The target was an IrrE N-terminal-like domain-containing protein, with this sequence: MNKYEELLQDASDDNIRVYESFDLNGDSPSTIKIDGLYIDGNIALDKNLKTTAEKACVLAEELGHHYTSHGNIIDLTHVQSRKQEHQARFHGYNRLIGLCGIISAFKAGCQNTYEIAEHLHVTEDYFQQCINCYREKYGICTTVDNYVIYFIPNLTVGERI

The starting design was a 63-residue minibinder: NKNKKKLLYLEYLVGKYKRKALRQLFKKDQKSFLKYKEKYYKAKKKYLKVEDKEEKEKKKKKQ

The binder's two helices lay across a mostly nonpolar patch of target strands and loops, including Tyr19, Phe22, Leu24, Ile32, Ile34, Leu37 and Ile39. They also reached target Val79 and the charged helical residues Arg82 and Glu85.

All structures and effects here came from computational prediction, with nothing measured. Each candidate was built on and compared with the reference, the best design up to that point. Residues belong to the binder unless labelled as the target's.

## Candidate 1

V14T, L34Q and Y40S changed a valine resting on target Val79, a leucine against target Leu24 to Gly26, and a tyrosine grazing target Leu37. With these mutations, the modelled complex appeared less stable than the reference.

Gln34 hydrogen-bonded to the target's Leu24 backbone, but Thr14 and Ser40 held no steady contact. One polar bond probably could not repay the lost nonpolar surface.

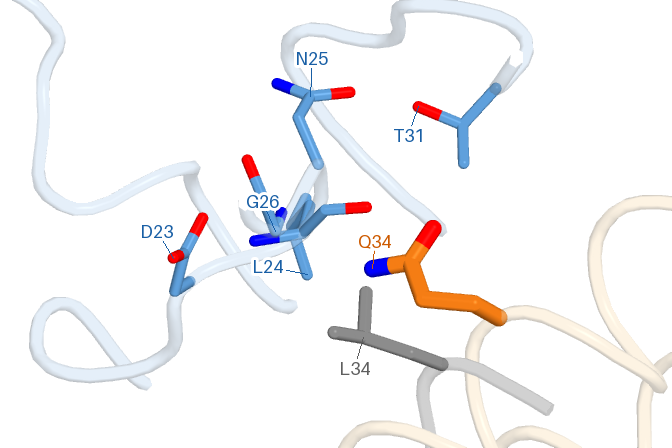
L34Q beside target Leu24, Asn25 and Gly26, with the old side chain gray, the new one orange and target residues blue. Only one of the repeated predictions is pictured each time, with dashes for its possible hydrogen bonds; a bond that most other predictions lack is treated as absent in the text.

## Candidate 2

L25I and F26I both fell in helix 1. Leu25 had touched target Tyr19, Phe22 and Ala44, and Phe26 target Tyr19 and Asn42. The predicted outcome was a stabilized complex, and this became the reference.

Ile25 kept target Tyr19 and Phe22, while Ile26 only brushed Tyr19. New contacts formed elsewhere, including Gln30 with target Phe22, so the more compact pair may have let the binder settle differently.

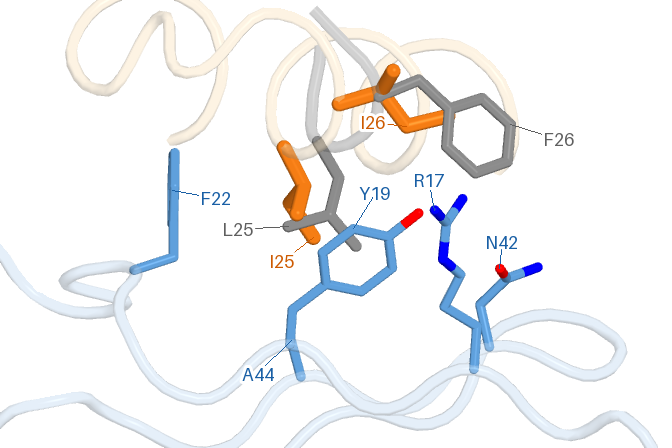
L25I and F26I near target Tyr19, Phe22, Asn42 and Ala44.

## Candidate 3

K18G, K28Q and L48Q replaced a lysine lying on target Ile39, a loop lysine skimming target Phe22, and a leucine just reaching target Gln80 and Ser81. Together they strengthened predicted binding and were carried forward.

Gly18 and Gln28 made little contact, but Gln48, in helix 2, met target Arg82 and hydrogen-bonded to target Glu85. A neutral amide suits such mixed charges, making it a plausible, though not isolated, source of the gain.

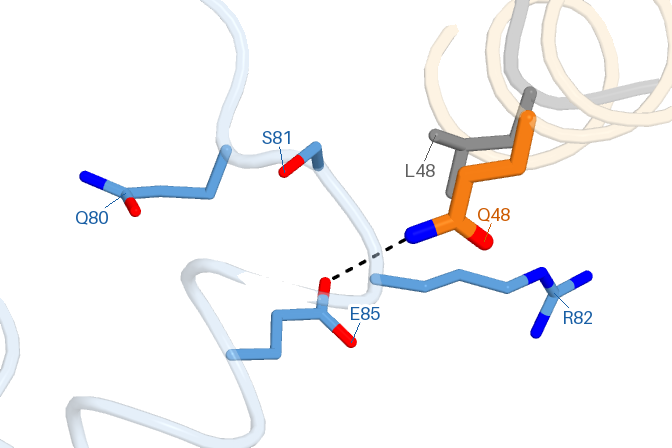
L48Q among target Gln80, Ser81, Arg82 and Glu85.

## Candidate 4

Next came G18M and E51N. Gly18 had hardly reached target Ile39, and Glu51 had leaned on target Ser81. The pair left the binder's predicted hold looser than the reference's.

Met18 did pack against target Ile39, but Asn51 lost its contact and Glu11 came off target Val79. Either added bulk at 18 or the lost acid at 51 could have been responsible.

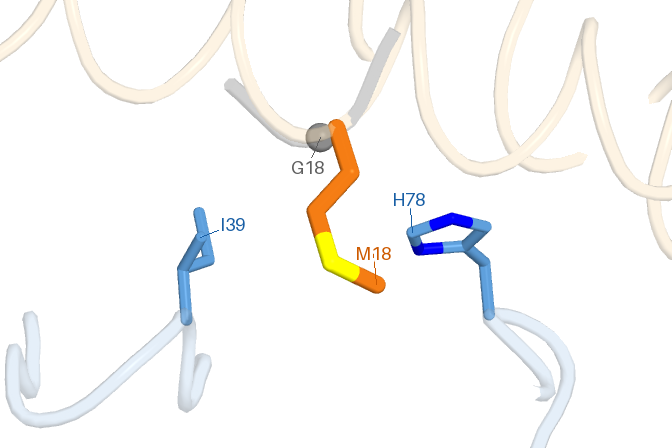
G18M beside target Ile39 and His78.

## Candidate 5

This combined E11A, D29K, Y40L and D52N. Glu11 had touched target Thr77 and Val79, Asp29 had grazed target Phe22, Tyr40 had covered target Leu37 and Ile39, and Asp52 had formed a salt bridge with target Arg82. So mutated, the binder was expected to bind far less strongly.

No reliable pose emerged. Losing a salt bridge and an aromatic contact while gaining positive charge could all have contributed.

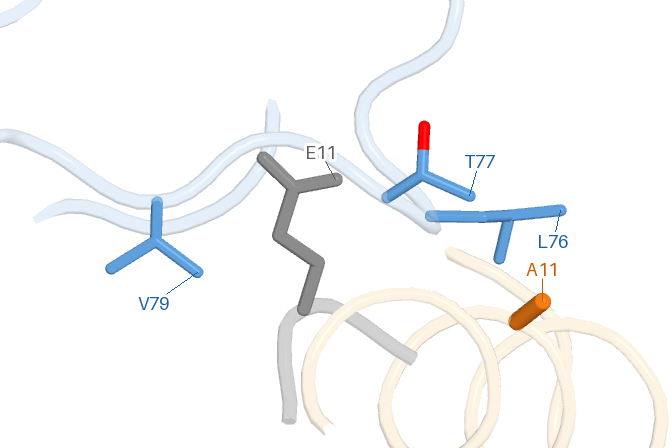
E11A, overlaid on the reference pose, near target Leu76, Thr77 and Val79.

## Candidate 6

Here the mutations were E11Q, E38D, K49D and E51D. Glu11 had rested on target Thr77 and Val79 and Glu51 on target Ser81, while Glu38 and Lys49 had no lasting partner. The computed complex appeared more stable, making this the new reference.

Asp49 formed a salt bridge with target Arg82, and Gln48 gained a hydrogen bond to the target's Gln80 backbone. Gln11 kept target Val79, while Asp38 and Asp51 touched little or nothing. Turning a like charge near the arginine into an opposite one was the likeliest benefit.

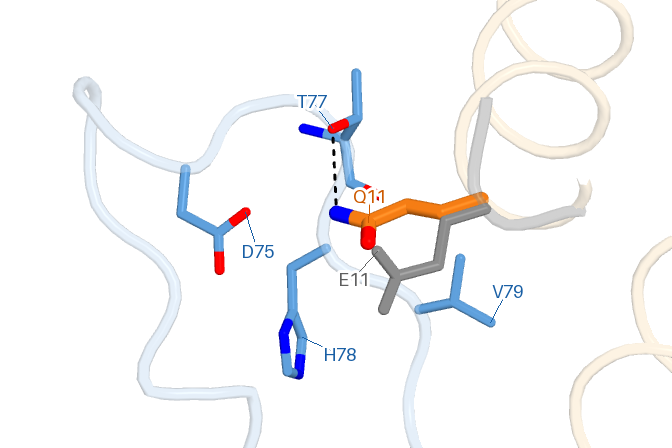
E11Q near target Thr77, His78 and Val79.

## Candidate 7

L34R and K45P altered helix 2, where Leu34 had touched target Asn25 and Lys45 had just reached target Arg82. The predicted result was a severely destabilized complex.

The binder could not be placed with confidence. Proline lacks the backbone NH that a helix needs and may have distorted this one, though Arg34 could also have hurt.

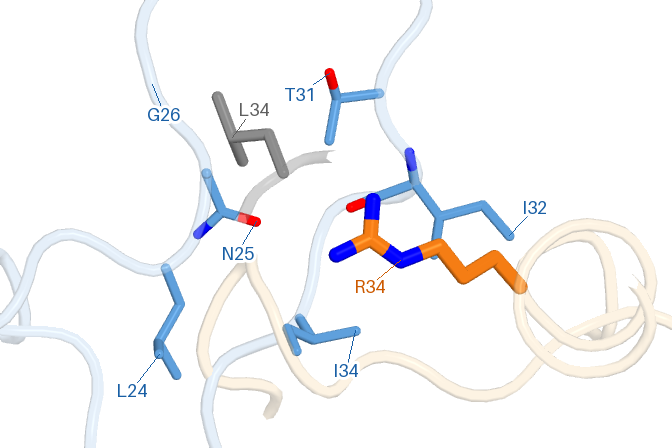
L34R, overlaid on the reference pose, near target Leu24, Asn25 and Gly26.

## Candidate 8

L34E, K37R and Q48E came together. Leu34 had touched target Asn25, Lys37 had hydrogen-bonded to target Asn25 and the Leu24 and Ile32 backbones, and Gln48 had bonded to target Gln80, Arg82 and Glu85. The trio greatly weakened predicted binding.

Glu34 shifted to target Gly26 and Asp27, Arg37 lost the bond to target Ile32, and Glu48 sat close to target Glu85. Repulsion between those last two acids, and arginine's broader tip fitting the loop poorly, were both likely costs.

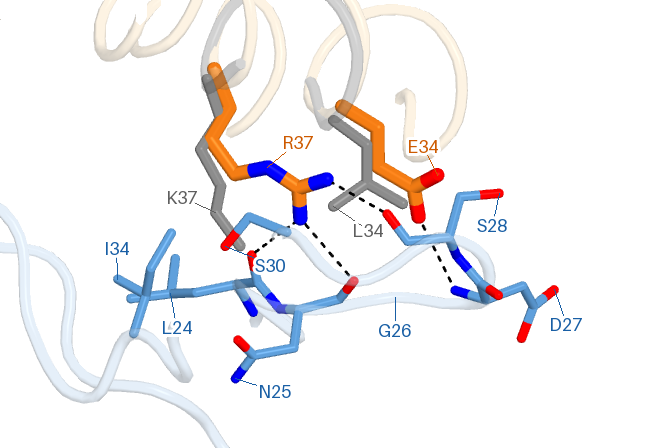
K37R and L34E beside target Leu24, Asn25, Gly26, Asp27 and Ile34.

## Candidate 9

L13K and L22K changed two helix 1 leucines, the first without a steady contact and the second lying on target Ile39 and Asn42. They loosened the binder's modelled hold.

Lys13 stayed unengaged, while Lys22 kept both contacts and added a salt bridge to target Asp40. However, Ile25, Ile26 and Tyr40 each lost a nonpolar contact, suggesting that the bridge came at the expense of packing.

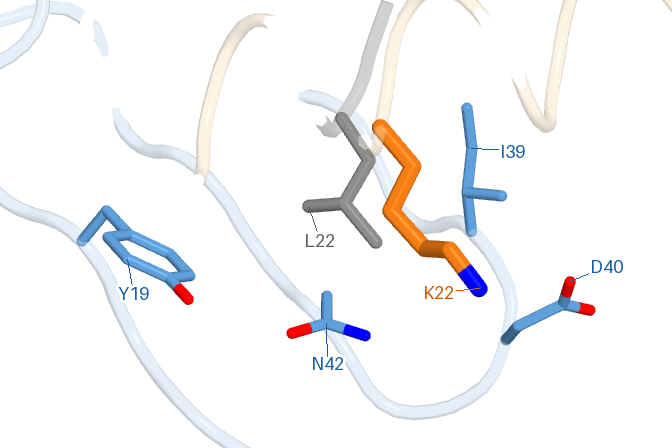
L22K near target Ile39, Asp40 and Asn42.

## Candidate 10

Q30N was paired with K62N. Gln30 had touched target Phe22 and hydrogen-bonded to both the backbone and side chain of target Asp23; Lys62 had no steady partner. This binder was expected to bind about as strongly, so the reference stayed.

Asn30 kept the Phe22 contact and the backbone bond to the target, and Asn62 remained free. The side-chain bond seemed dispensable.

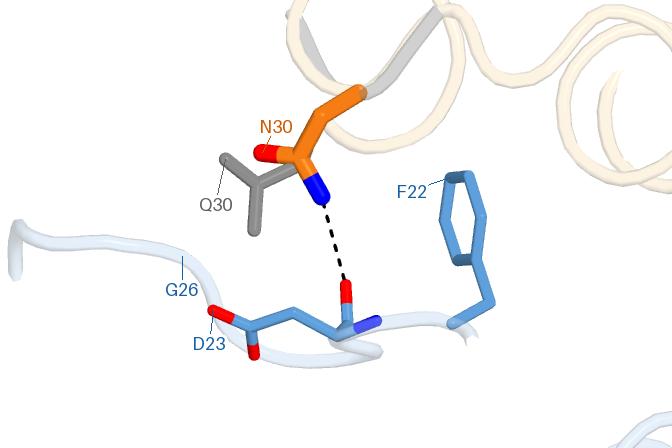
Q30N beside target Phe22 and Asp23.

## Candidate 11

This candidate carried D29N, F33I, L34D and Y41N. Asp29 had skimmed target Phe22 and Leu34 had touched target Asn25. Phe33 had packed against target Phe22, Leu24 and Leu37, and Tyr41 against target Ile32, Ile34 and Leu37. The complex appeared far less stable in the prediction.

There was no trustworthy pose to inspect. Removing both rings probably stripped much of the cover from the nonpolar patch.

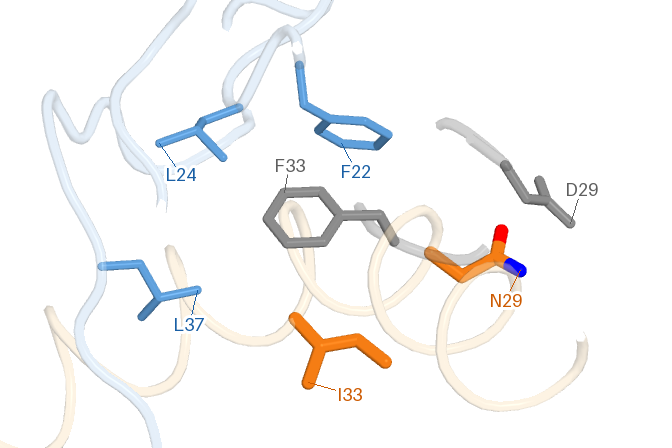
F33I and D29N, overlaid on the reference pose, near target Phe22, Leu24 and Leu37.

## Candidate 12

G18I, L34N and Q48Y replaced the glycine near target Ile39, the leucine on target Asn25, and the glutamine bonded to target Gln80, Arg82 and Glu85. The computed outcome was a large loss of stability.

Ile18 reached target Leu37, Ile39 and His78, Asn34 moved to target Ser28, and Tyr48 still bonded to target Gln80 and Glu85. Yet Gln30 and Lys37 lost contacts, so the added bulk may have shifted the binder.

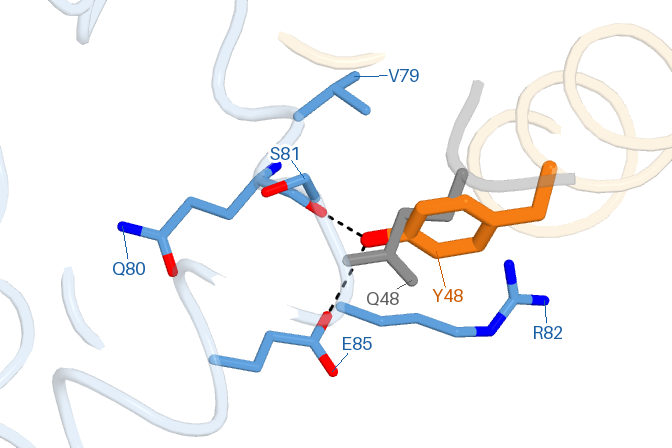
Q48Y among target Val79, Gln80, Arg82 and Glu85.

## Candidate 13

I25V and L34A trimmed side chains that had touched target Tyr19 and Phe22, and target Asn25, respectively. They left predicted binding essentially unchanged, and the reference was kept.

Val25 retained both aromatic partners and added target Ala44, whereas Ala34 made no steady contact. Leu34's packing therefore looked inessential, hinting that earlier losses involving it came from accompanying mutations or the particular replacement.

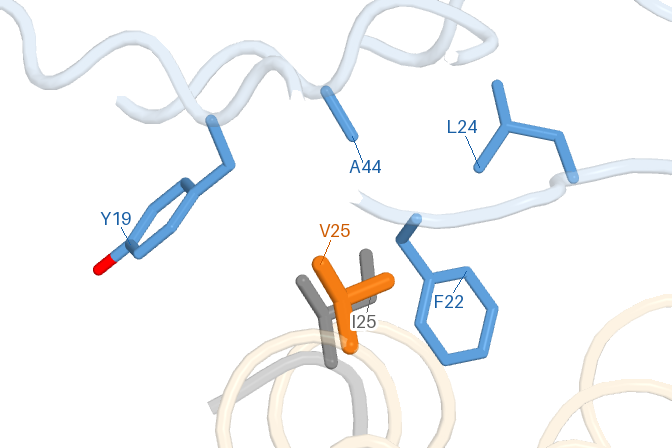
I25V near target Tyr19, Phe22 and Ala44.

## Candidate 14

The mutations were I25L, Q28K, L34F and Q48M. Ile25 had rested on target Tyr19 and Phe22, Gln28 had grazed target Ser21 and Phe22, Leu34 had touched target Asn25, and Gln48 had made its polar network. The binder's predicted hold became looser.

Leu25 and Lys28 changed little, and Phe34 spread along the target loop. Met48 packed broadly but lost the hydrogen bonds to target Gln80 and Glu85, which extra packing apparently did not replace.

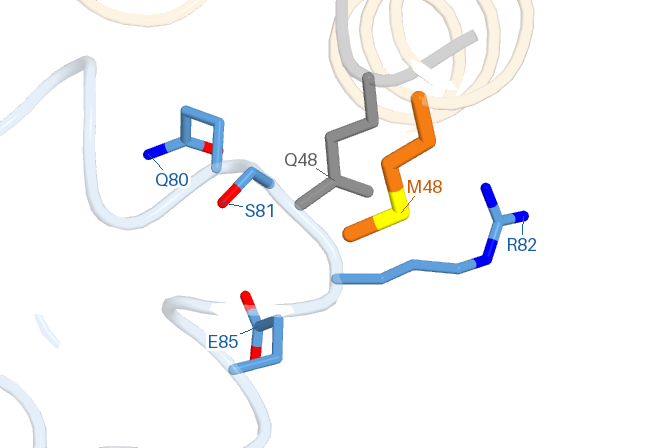
Q48M among target Gln80, Ser81, Arg82 and Glu85.

## Candidate 15

L22S, S32T, Y47F and Q48W were tried together. Leu22 had covered target Ile39 and Asn42, Ser32 had no steady partner, Tyr47 had touched target Val79, and Gln48 had linked target Gln80, Arg82 and Glu85. This version was expected to bind much less strongly.

Thr32 and Phe47 behaved like their predecessors, but Ser22 touched only target Asp40. Trp48 lacked the bond to target Glu85, and Asp49's salt bridge vanished. Lost packing at 22 and crowding at 48 were plausible causes.

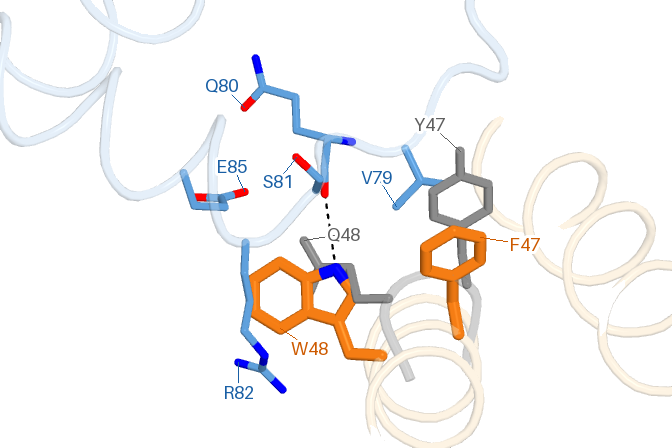
Q48W and Y47F near target Val79, Gln80, Arg82 and Glu85.

## Candidate 16

K37L and D51E changed the lysine bonded to target Leu24, Asn25 and Ile32, and an aspartate grazing target Ser81. The modelled complex appeared less stable than the reference.

Leu37 packed on target Ile34 and Leu37 but could not replace the hydrogen bonds, a likely reason for the drop. Glu51 still only grazed target Ser81, and Asp49 again lost its salt bridge.

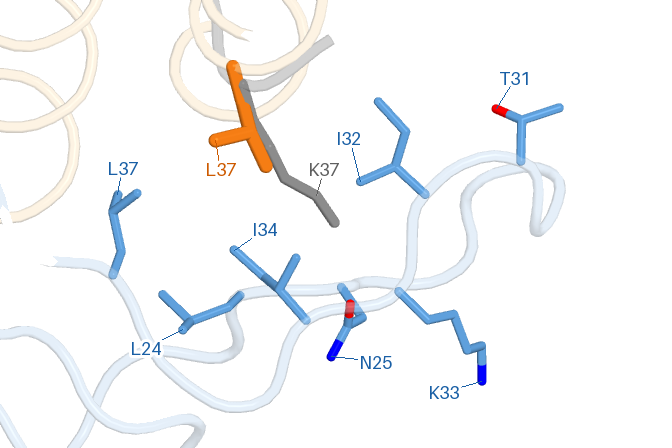
K37L near target Leu24, Asn25, Ile32, Ile34 and Leu37.

## What the predictions favored

The best design was candidate 6, with a confidently modelled interface and much stronger predicted binding than the start. It carried E11Q, K18G, L25I, F26I, K28Q, E38D, L48Q, K49D and E51D: NKNKKKLLYLQYLVGKYGRKALRQIIKQDQKSFLKYKDKYYKAKKKYQDVDDKEEKEKKKKKQ

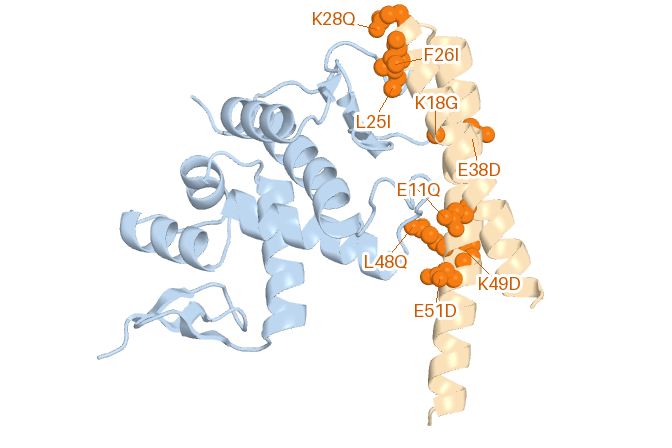
The final complex, with the target pale blue, the binder pale orange and the mutated side chains as orange spheres.

Mutations always came in groups, so single-position preferences remained inferences. Over the target's nonpolar patch, the predictions favored aromatic Phe33, Tyr40 and Tyr41, along with Leu22 and compact branched residues at 25 and 26. Val14 and Tyr47 covered target Val79.

At the polar edges, they favored Lys37 and an amide at 30 for bonding to the target's loop backbone. Gln48 suited the mixed charges around target Arg82 and Glu85, with Asp49 and Asp52 pairing with the arginine and Lys44 with the glutamate. Position 34 tolerated alanine.

The predictions argued against bulk at 18, lysine or serine at 22, arginine or leucine at 37, proline within helix 2, and acidic, aromatic or nonpolar replacements for Gln48.